Interviewer: The target is a MazG-like nucleotide pyrophosphohydrolase from Caudoviricetes: MNTNEHLLLDIENTANTLRNYLEEAERNAKRTLEAMSAGKYINTTGFGALGHQLPFDLAVTTERLAGLVKMAQLAGLTEEQIQTAYENGAIGMSARFERDRRAAEEA

The starting nanobody, numbered sequentially, is: QVQLVESGGGLVQPRGSLRLSCAASGFTILIYRMSWYRQAPGKEREMVSTISPLLGSTNYSDSVKGRFTISRDNAKNTVYLHMNSLKPEDTAVYYCNAEFGGFSPWGQGTQVTVSS

Predicted starting complex, target first:
Amino acid sequence: MNTNEHLLLDIENTANTLRNYLEEAERNAKRTLEAMSAGKYINTTGFGALGHQLPFDLAVTTERLAGLVKMAQLAGLTEEQIQTAYENGAIGMSARFERDRRAAEEA
Amino acid sequence: QVQLVESGGGLVQPRGSLRLSCAASGFTILIYRMSWYRQAPGKEREMVSTISPLLGSTNYSDSVKGRFTISRDNAKNTVYLHMNSLKPEDTAVYYCNAEFGGFSPWGQGTQVTVSS
């Protein structure tokens, strides 16, 4: 895998990591809303601990993505290439698996 | 959870100008494809303008090219639609949309009315 292909893969993987963190944030919000609707005690200690780490993970992953995109621009990769890698990572595993399967069939 | 709140709509004369705002909360707009859509009475919702995540490349529908400008302010986590040379056919409810990997929250919309 050449340097440009590696960089695009890094962008894709980092976007996928970001998607996973955003999904976790949504699950935490849903759990909180469900507990409030049922009148149940909300254990904020657990949410606080996980919620404390999650904003940090989101910020670090976003900064890594920004750095990778800048490196890709400096390496001469096009906006279309960078955006495609980002979007492939953001849509998750099943769409990436189908892309890889289709590429293997065409080889 | 991303929440989007539009503002800045109102009644305006033809050839007038308006600036719409879409304030986002929850996460940074930098990682989302941000778009403005509009829906006129009796018509389907149509894309007006979009700004790409990260790099911020803009696209416009033919009906608004040269008259409307989309922009974003990452520090304020807000997207704008600057509308100039407004026409009665621009009358619609304008909606803000954010998209990331199939997640596509919408704002509630803001009414723009260009008097005839």
């Amino acid at each position: 895998m050449n340097t440009n292909e590696h960089l695009l893969l890094d962008i894709e993987n980092t976007a996928n990591t970001l998607r996973n963190y955003l999904e976790e944030a949504e699950r935490n919000a849903k759990r909180t809303l469900e507990a409030m609707s049922a009148g149940k005690y909300i254990n904020t200690t657990g949410f606080g601990a996980l919620g404390h780490q999650l904003p940090f993970d989101l910020a670090v992953t976003t900064e890594r993505l920004a750095g990778l995109v800048k490196m890709a621009q400096l390496a001469g990769l096009t906006e279309e290439q960078i955006q495609t890698a980002y979007e492939n990572g953001a849509i998750g595993m099943s769409a990436r698996f189908e892309r890889d399967r289709r590429a293997a069939e065409e080889a | 959870q991303v929440q989007l709140v539009e503002s800045g709509g109102g009644l305006v004369q033809p050839r007038g100008s308006l600036r719409l705002s879409c304030a986002a909360s929850g996460f940074t707009i930098l990682i989302y494809r941000m778009s403005w859509y509009r829906q006129a009475p009796g018509k389907e919702r149509e894309m007006v303008s979009t700004i790409s995540p990260l790099l911020g490349s803009t696209n416009y529908s033919d009906s608004v090219k040269g008259r409307f400008t989309i922009s974003r302010d990452n520090a304020k986590n807000t997207v704008y639609l600057h509308m100039n040379s407004l026409k009665p056919e621009d009358t619609a409810v304008y909606y803000c949309n954010a998209e990331f990997g199939g997640f596509s929250p919408w704002g509630q919309g803001t009414q723009v009315t260009v008097s005839s």

All structures and binding outcomes here are computational predictions, and none has been measured.

What happens with F to W at position 100, in the binder's CDR3?

Designer: F100 has no reliable contacts, since the starting nanobody cannot be placed with confidence. The mutation is predicted to diminish binding. Placement stays uncertain, so contacts offer no explanation, and F100 remains.

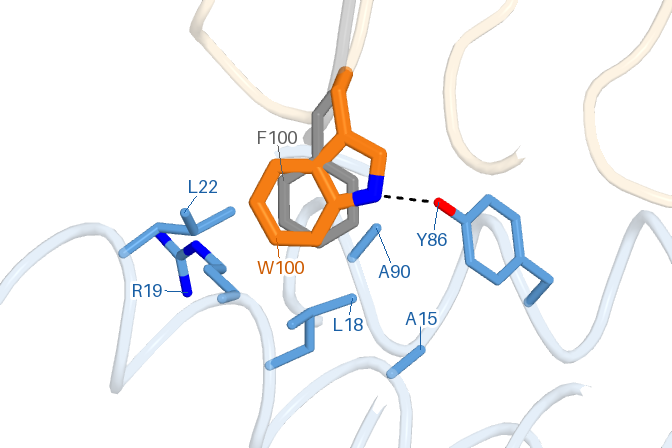
F to W at position 100 near target L18, R19 and Y86, with the old side chain gray, the new one orange and target residues blue. Dashes in these pictures mark polar contacts in a single prediction; some don't hold up in repeat predictions, and the text doesn't count them.

Interviewer: And L to K at position 55, in CDR2?

Designer: L55 likewise has no dependable partners. Lysine is expected to diminish binding, and the model still finds no convincing arrangement to say why. The parent sequence is unchanged.

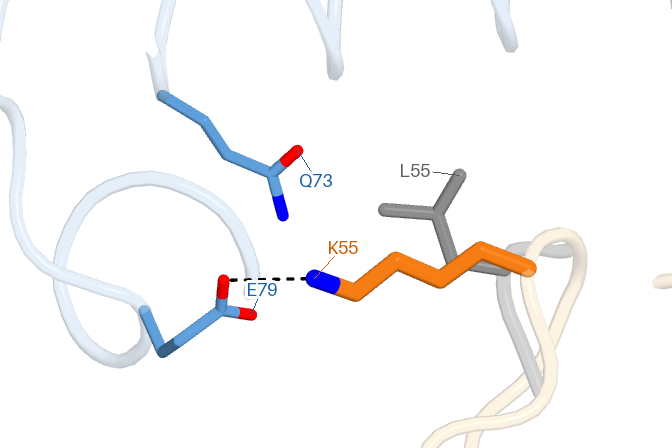
L to K at position 55 near target Q73 and E79, with the old binder laid onto the new pose.

Interviewer: What about F to R at position 103, in CDR3?

Designer: F103 has no established contacts either. This mutation is predicted to boost binding greatly and gives a new parent sequence. A defined complex appears, with R103 forming salt bridges to target E23 and E26 and resting against E26. Arginine plausibly suits this acidic patch better than a hydrophobic ring does.

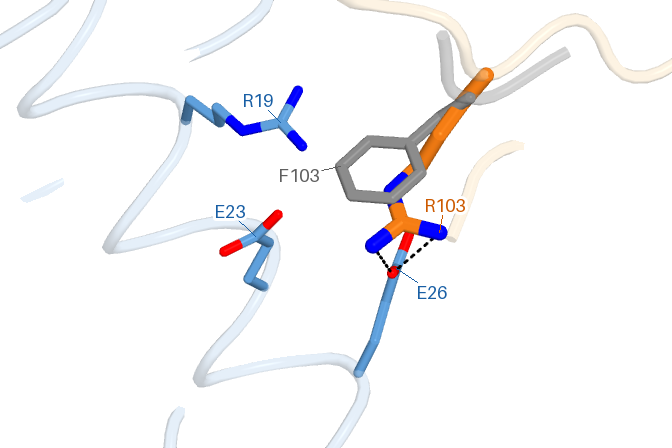
F to R at position 103, with target R19, E23 and E26.

Interviewer: In CDR1, what does I to W at position 31 do?

Designer: I31 lies against target L18, and its backbone hydrogen-bonds to target Y86. Predicted binding diminishes sharply, so I31 stays. Tryptophan keeps both contacts, reaches target T62 and L65, and hydrogen-bonds to T62. However, binder F27 loses target L22 and L58, suggesting that the extra bulk displaces neighboring packing.

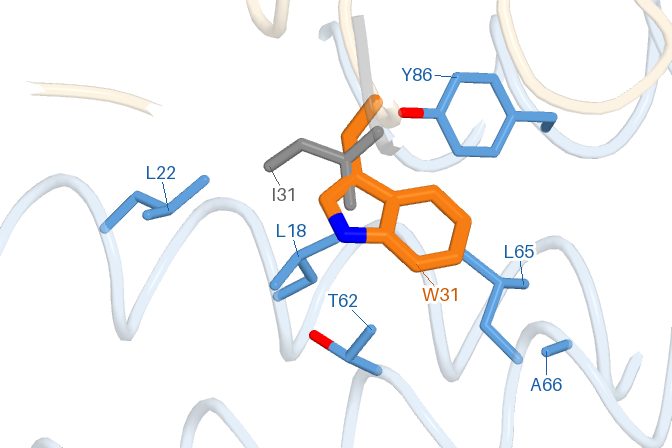
I to W at position 31, with target L18, T62, L65 and Y86.

Interviewer: How does G to W at position 101 fare?

Designer: This CDR3 glycine hydrogen-bonds through its backbone to target R19. The design is expected to bind far more weakly and is set aside. It has no trustworthy placement, perhaps because a large ring cannot fit where the loop approaches so closely.

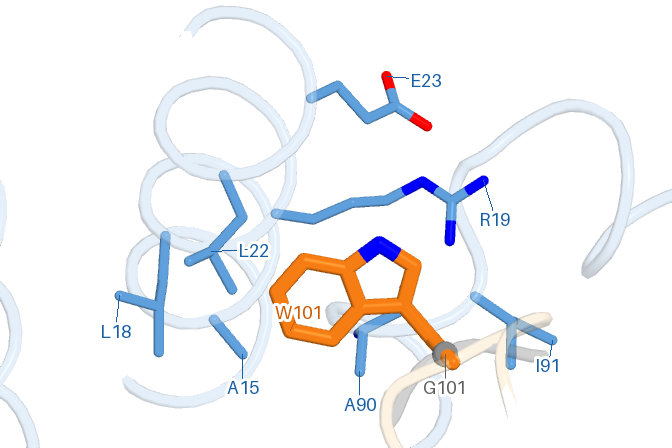
G to W at position 101, laid onto the parent's pose near target R19, L22 and A90.

Interviewer: And G to N at position 101?

Designer: The parent's glycine has that same backbone bond to R19. Asparagine is also predicted to diminish binding severely, leaving the complex unresolved. Since two very different side chains fail, the loop may need glycine's tiny size or backbone freedom. G101 stays.

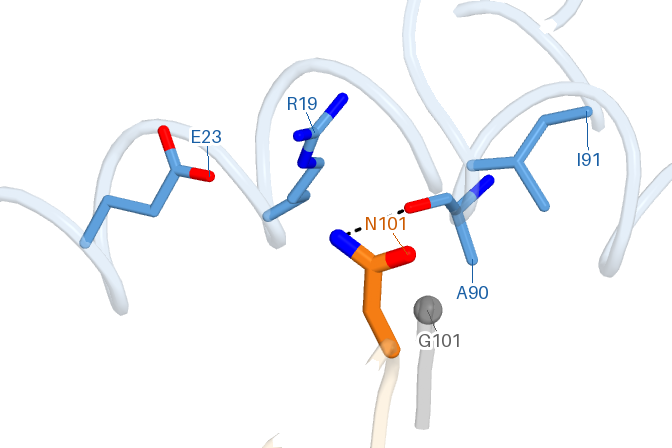
G to N at position 101, with target R19, E23, A90 and I91.

Interviewer: What comes of R to W at position 33, in CDR1?

Designer: R33 only grazes target Q83 and E87. The prediction is that tryptophan greatly diminishes binding, so arginine is retained. The nanobody shifts: W33 meets target E87, M93, F97 and R101, while binder Y37 hydrogen-bonds to target R96 and D100. Binder F27 leaves target L22 and L58, and the new contacts apparently cannot replace the original fit.

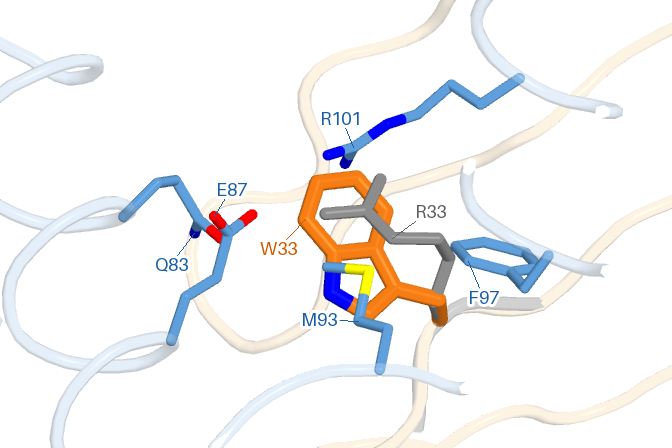
R to W at position 33 near target E87, M93, F97 and R101, with the old binder laid onto the new pose.

Interviewer: What about I to Q at position 31?

Designer: Isoleucine supplies the packing against target L18 and the backbone bond to Y86. Glutamine is predicted to diminish binding steeply, and no clear binding mode survives. Considering tryptophan too, the site seems to prefer a compact hydrophobic residue, so I31 remains.

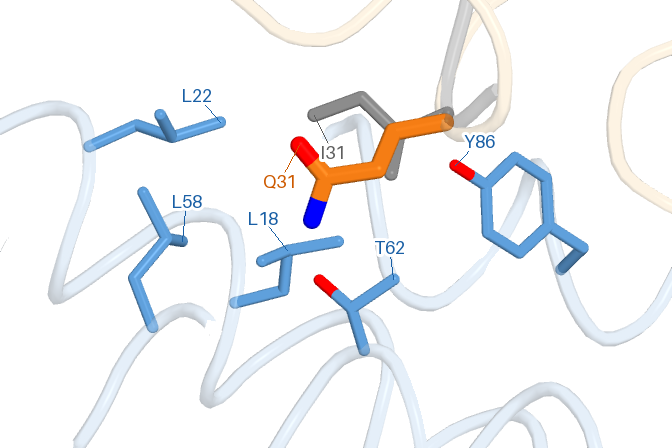
I to Q at position 31, laid onto the parent's pose near target L18, L22 and Y86.

Interviewer: How about L to S at position 55?

Designer: In the current parent, L55 touches target V69, Q73 and E79. Serine is expected to boost binding and is carried forward. It hydrogen-bonds to E79, as binder S52 now does. Binder R33 gains a hydrogen bond to target Q83 and binder L54 reaches target A66, although R103 loses its packing against E26. A small polar residue may let CDR2 settle closer, which a long lysine would not.

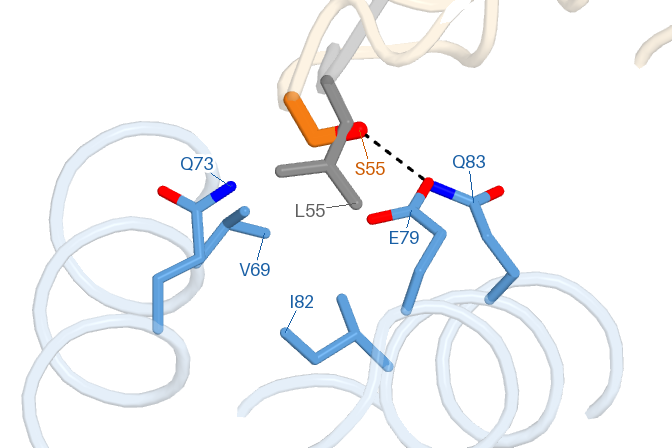
L to S at position 55, with target V69, Q73, E79 and Q83.

Interviewer: What follows from F to E at position 100?

Designer: F100 now nestles among target L18, R19, L22, Y86 and A90. Modelled binding diminishes dramatically, and the complex becomes uncertain. Glutamate probably removes an anchor while putting charge in a mostly hydrophobic site. F100 stays.

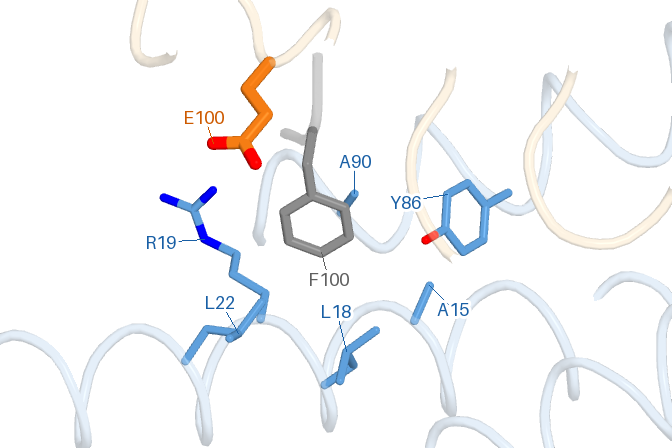
F to E at position 100, laid onto the parent's pose near target L18, R19, L22, Y86 and A90.

Interviewer: And L to Y at position 54, in CDR2?

Designer: L54 sits against target L65, A66, V69 and Y86. Tyrosine is predicted to diminish binding greatly and is not kept. With no reliable placement the cause is unclear, though its hydroxyl may be hard to accommodate among these largely nonpolar residues.

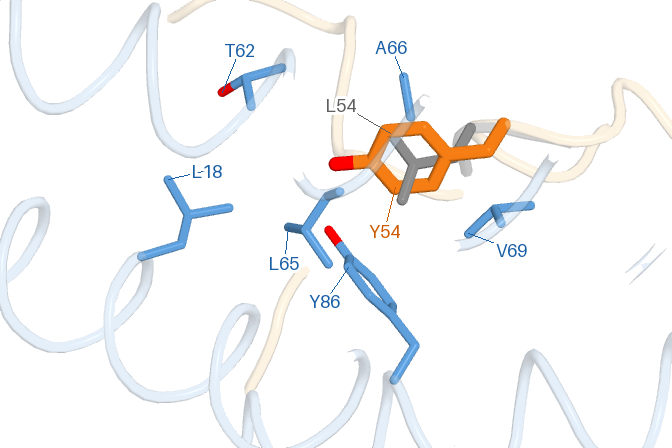
L to Y at position 54, laid onto the parent's pose near target L65, A66, V69 and Y86.

Interviewer: What about L to F at position 54?

Designer: Leucine starts with those same neighbors. Phenylalanine boosts predicted binding and joins the parent sequence. It keeps them all and adds target T62, while a close approach of like charges, binder E99 and target E87, disappears. The ring probably fills the site better, and the contrast implicates tyrosine's hydroxyl.

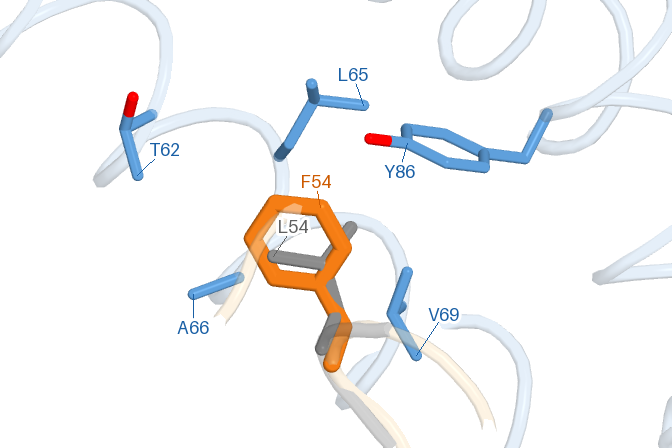
L to F at position 54, with target T62, L65, A66, V69 and Y86.

Interviewer: What does F to M at position 27 do?

Designer: This CDR1 ring leans on target L22 and L58. Predicted binding is essentially unchanged, and the parent keeps F27. Methionine retains only L22, suggesting that a flexible hydrophobic residue suffices and the L58 contact alone matters little.

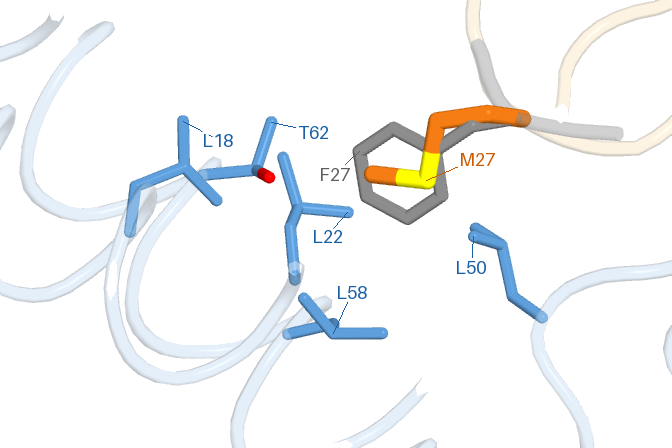
F to M at position 27, with target L22 and L58.

Interviewer: And F to E at position 54?

Designer: F54 covers target T62, L65, A66, V69 and Y86. A large drop in binding is predicted, so the mutation is discarded. The nanobody no longer has a defined position, probably because burying a carboxylate here is costly.

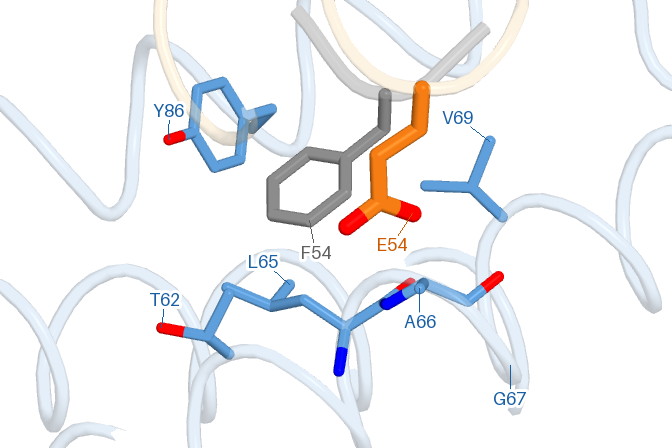
F to E at position 54, laid onto the parent's pose near target T62, L65, V69 and Y86.

Interviewer: How does F to I at position 54 compare?

Designer: It replaces the same ring on the same patch. Isoleucine is expected to diminish binding heavily, with no dependable complex, so F54 stays. Because leucine is tolerated, hydrophobicity alone seems insufficient: isoleucine's branch next to the backbone may be the wrong shape.

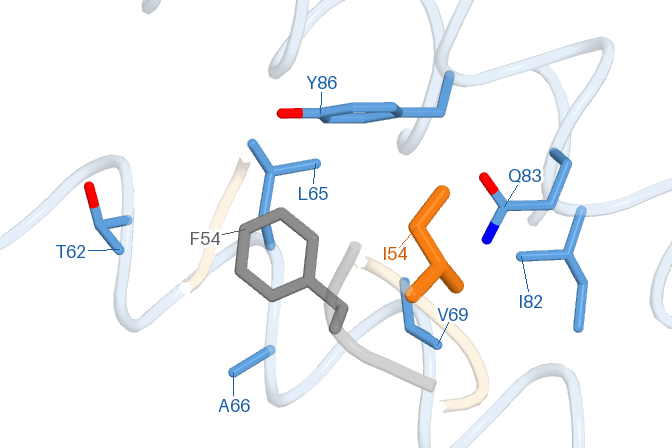
F to I at position 54, laid onto the parent's pose near target L65, A66, V69 and Y86.

Interviewer: What happens with R to N at position 103?

Designer: In this parent, R103 forms a salt bridge with target E26. The mutation leaves expected binding about level and is not adopted. Asparagine makes no lasting target contact, so the bridge seems dispensable here. Arginine's earlier gain may owe much to removing phenylalanine.

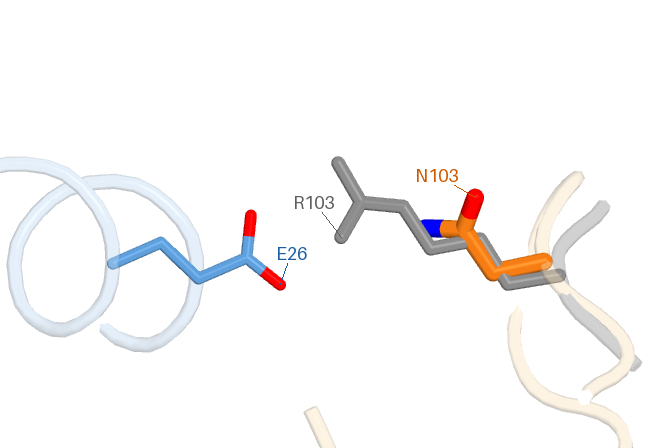
R to N at position 103, with target E26.

Interviewer: And S to H at position 52, in CDR2?

Designer: S52 hydrogen-bonds to target E79 and touches Q83. Histidine is predicted to diminish binding sharply, so serine remains. H52 still touches Q83 but loses the E79 bond. Binder R33 loses its Q83 bond, and F27 leaves target L22 and L58. Binder L30 and R103 gain packing on target T62 and L22 respectively, but the larger ring seems to unsettle the overall fit.

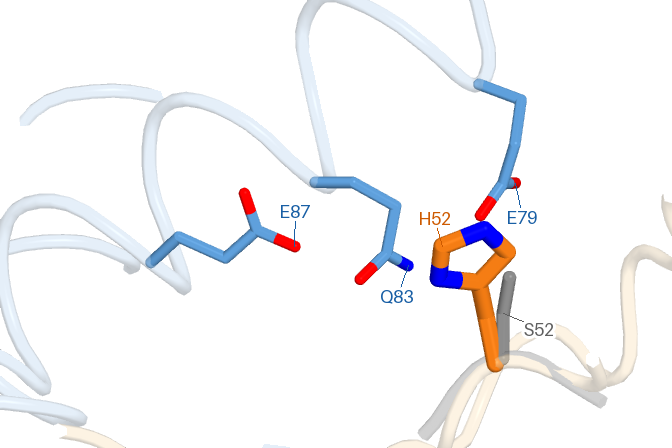
S to H at position 52, with target E79, Q83 and E87.

Interviewer: What about S to T at position 52?

Designer: Serine again provides the E79 bond and Q83 contact. Predicted binding hardly moves, and the parent stands. Threonine preserves both, probably because it is another small hydroxyl residue. Binder S55 gains a hydrogen bond to target Q73, while R33's bond and P53's packing with target Q83 are lost.

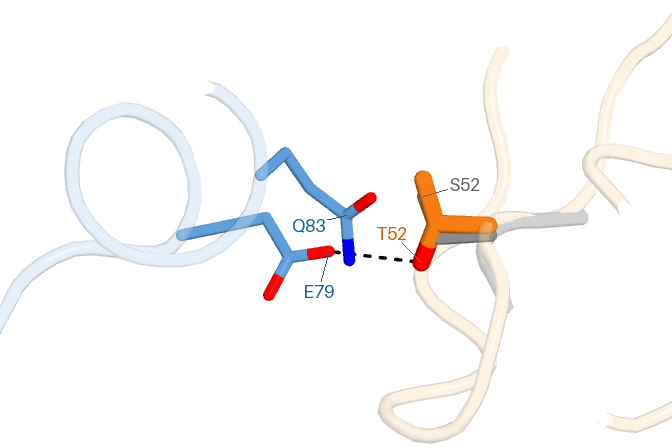
S to T at position 52, with target E79 and Q83.

Interviewer: And S to G at position 57?

Designer: This CDR2 serine rests against target E79. No appreciable change in binding is predicted, and S57 is kept. Glycine only brushes E79, so this side chain likely contributes little.

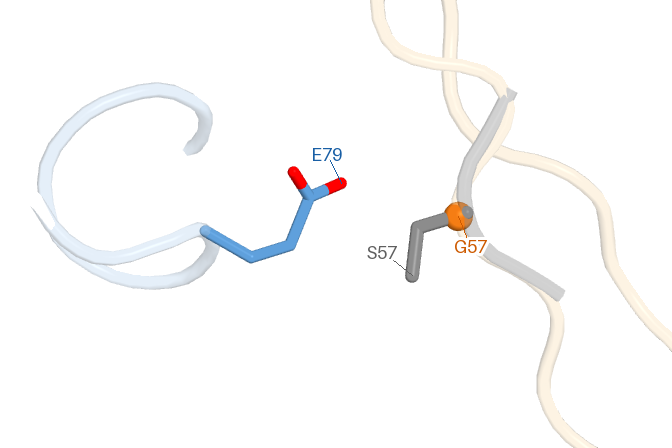
S to G at position 57, with target E79.

Interviewer: Which design is best overall?

Designer: It combines F to R at position 103, L to S at position 55 and L to F at position 54. Its interface is confidently modelled, and it is predicted to bind far better than the start: QVQLVESGGGLVQPRGSLRLSCAASGFTILIYRMSWYRQAPGKEREMVSTISPFSGSTNYSDSVKGRFTISRDNAKNTVYLHMNSLKPEDTAVYYCNAEFGGRSPWGQGTQVTVSS

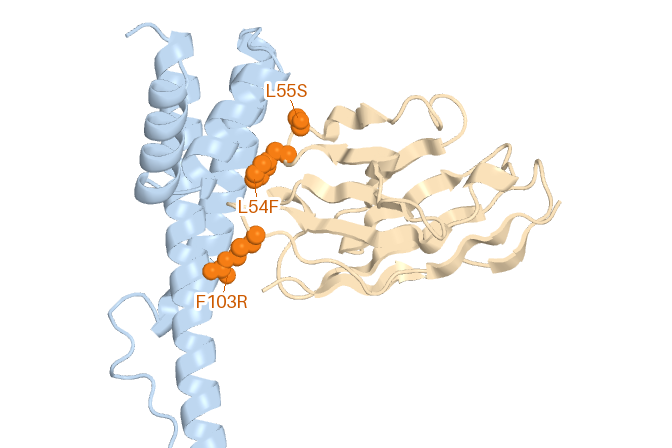
The final complex, with the target pale blue, the binder pale orange and side chains that differ from the start as orange spheres.

Interviewer: What does this target want from a binder?

Designer: The predictions favor well-fitted hydrophobic side chains on its helices. Binder F54 covers the patch around target L65, V69 and Y86, F100 fills the site around target L18, L22 and A90, and I31 meets target L18. Binder position 27 accepts phenylalanine or methionine.

Beside that core, they favor small hydroxyl residues at binder positions 52 and 55 for target E79, R33 facing target Q83 and E87, and glycine at 101. Position 103 accepts arginine or asparagine, and position 57 serine or glycine.

They disfavor glutamate at 54 or 100, tyrosine or isoleucine at 54, glutamine at 31, and extra bulk at 31, 33, 52 or 101, even when it brings new contacts.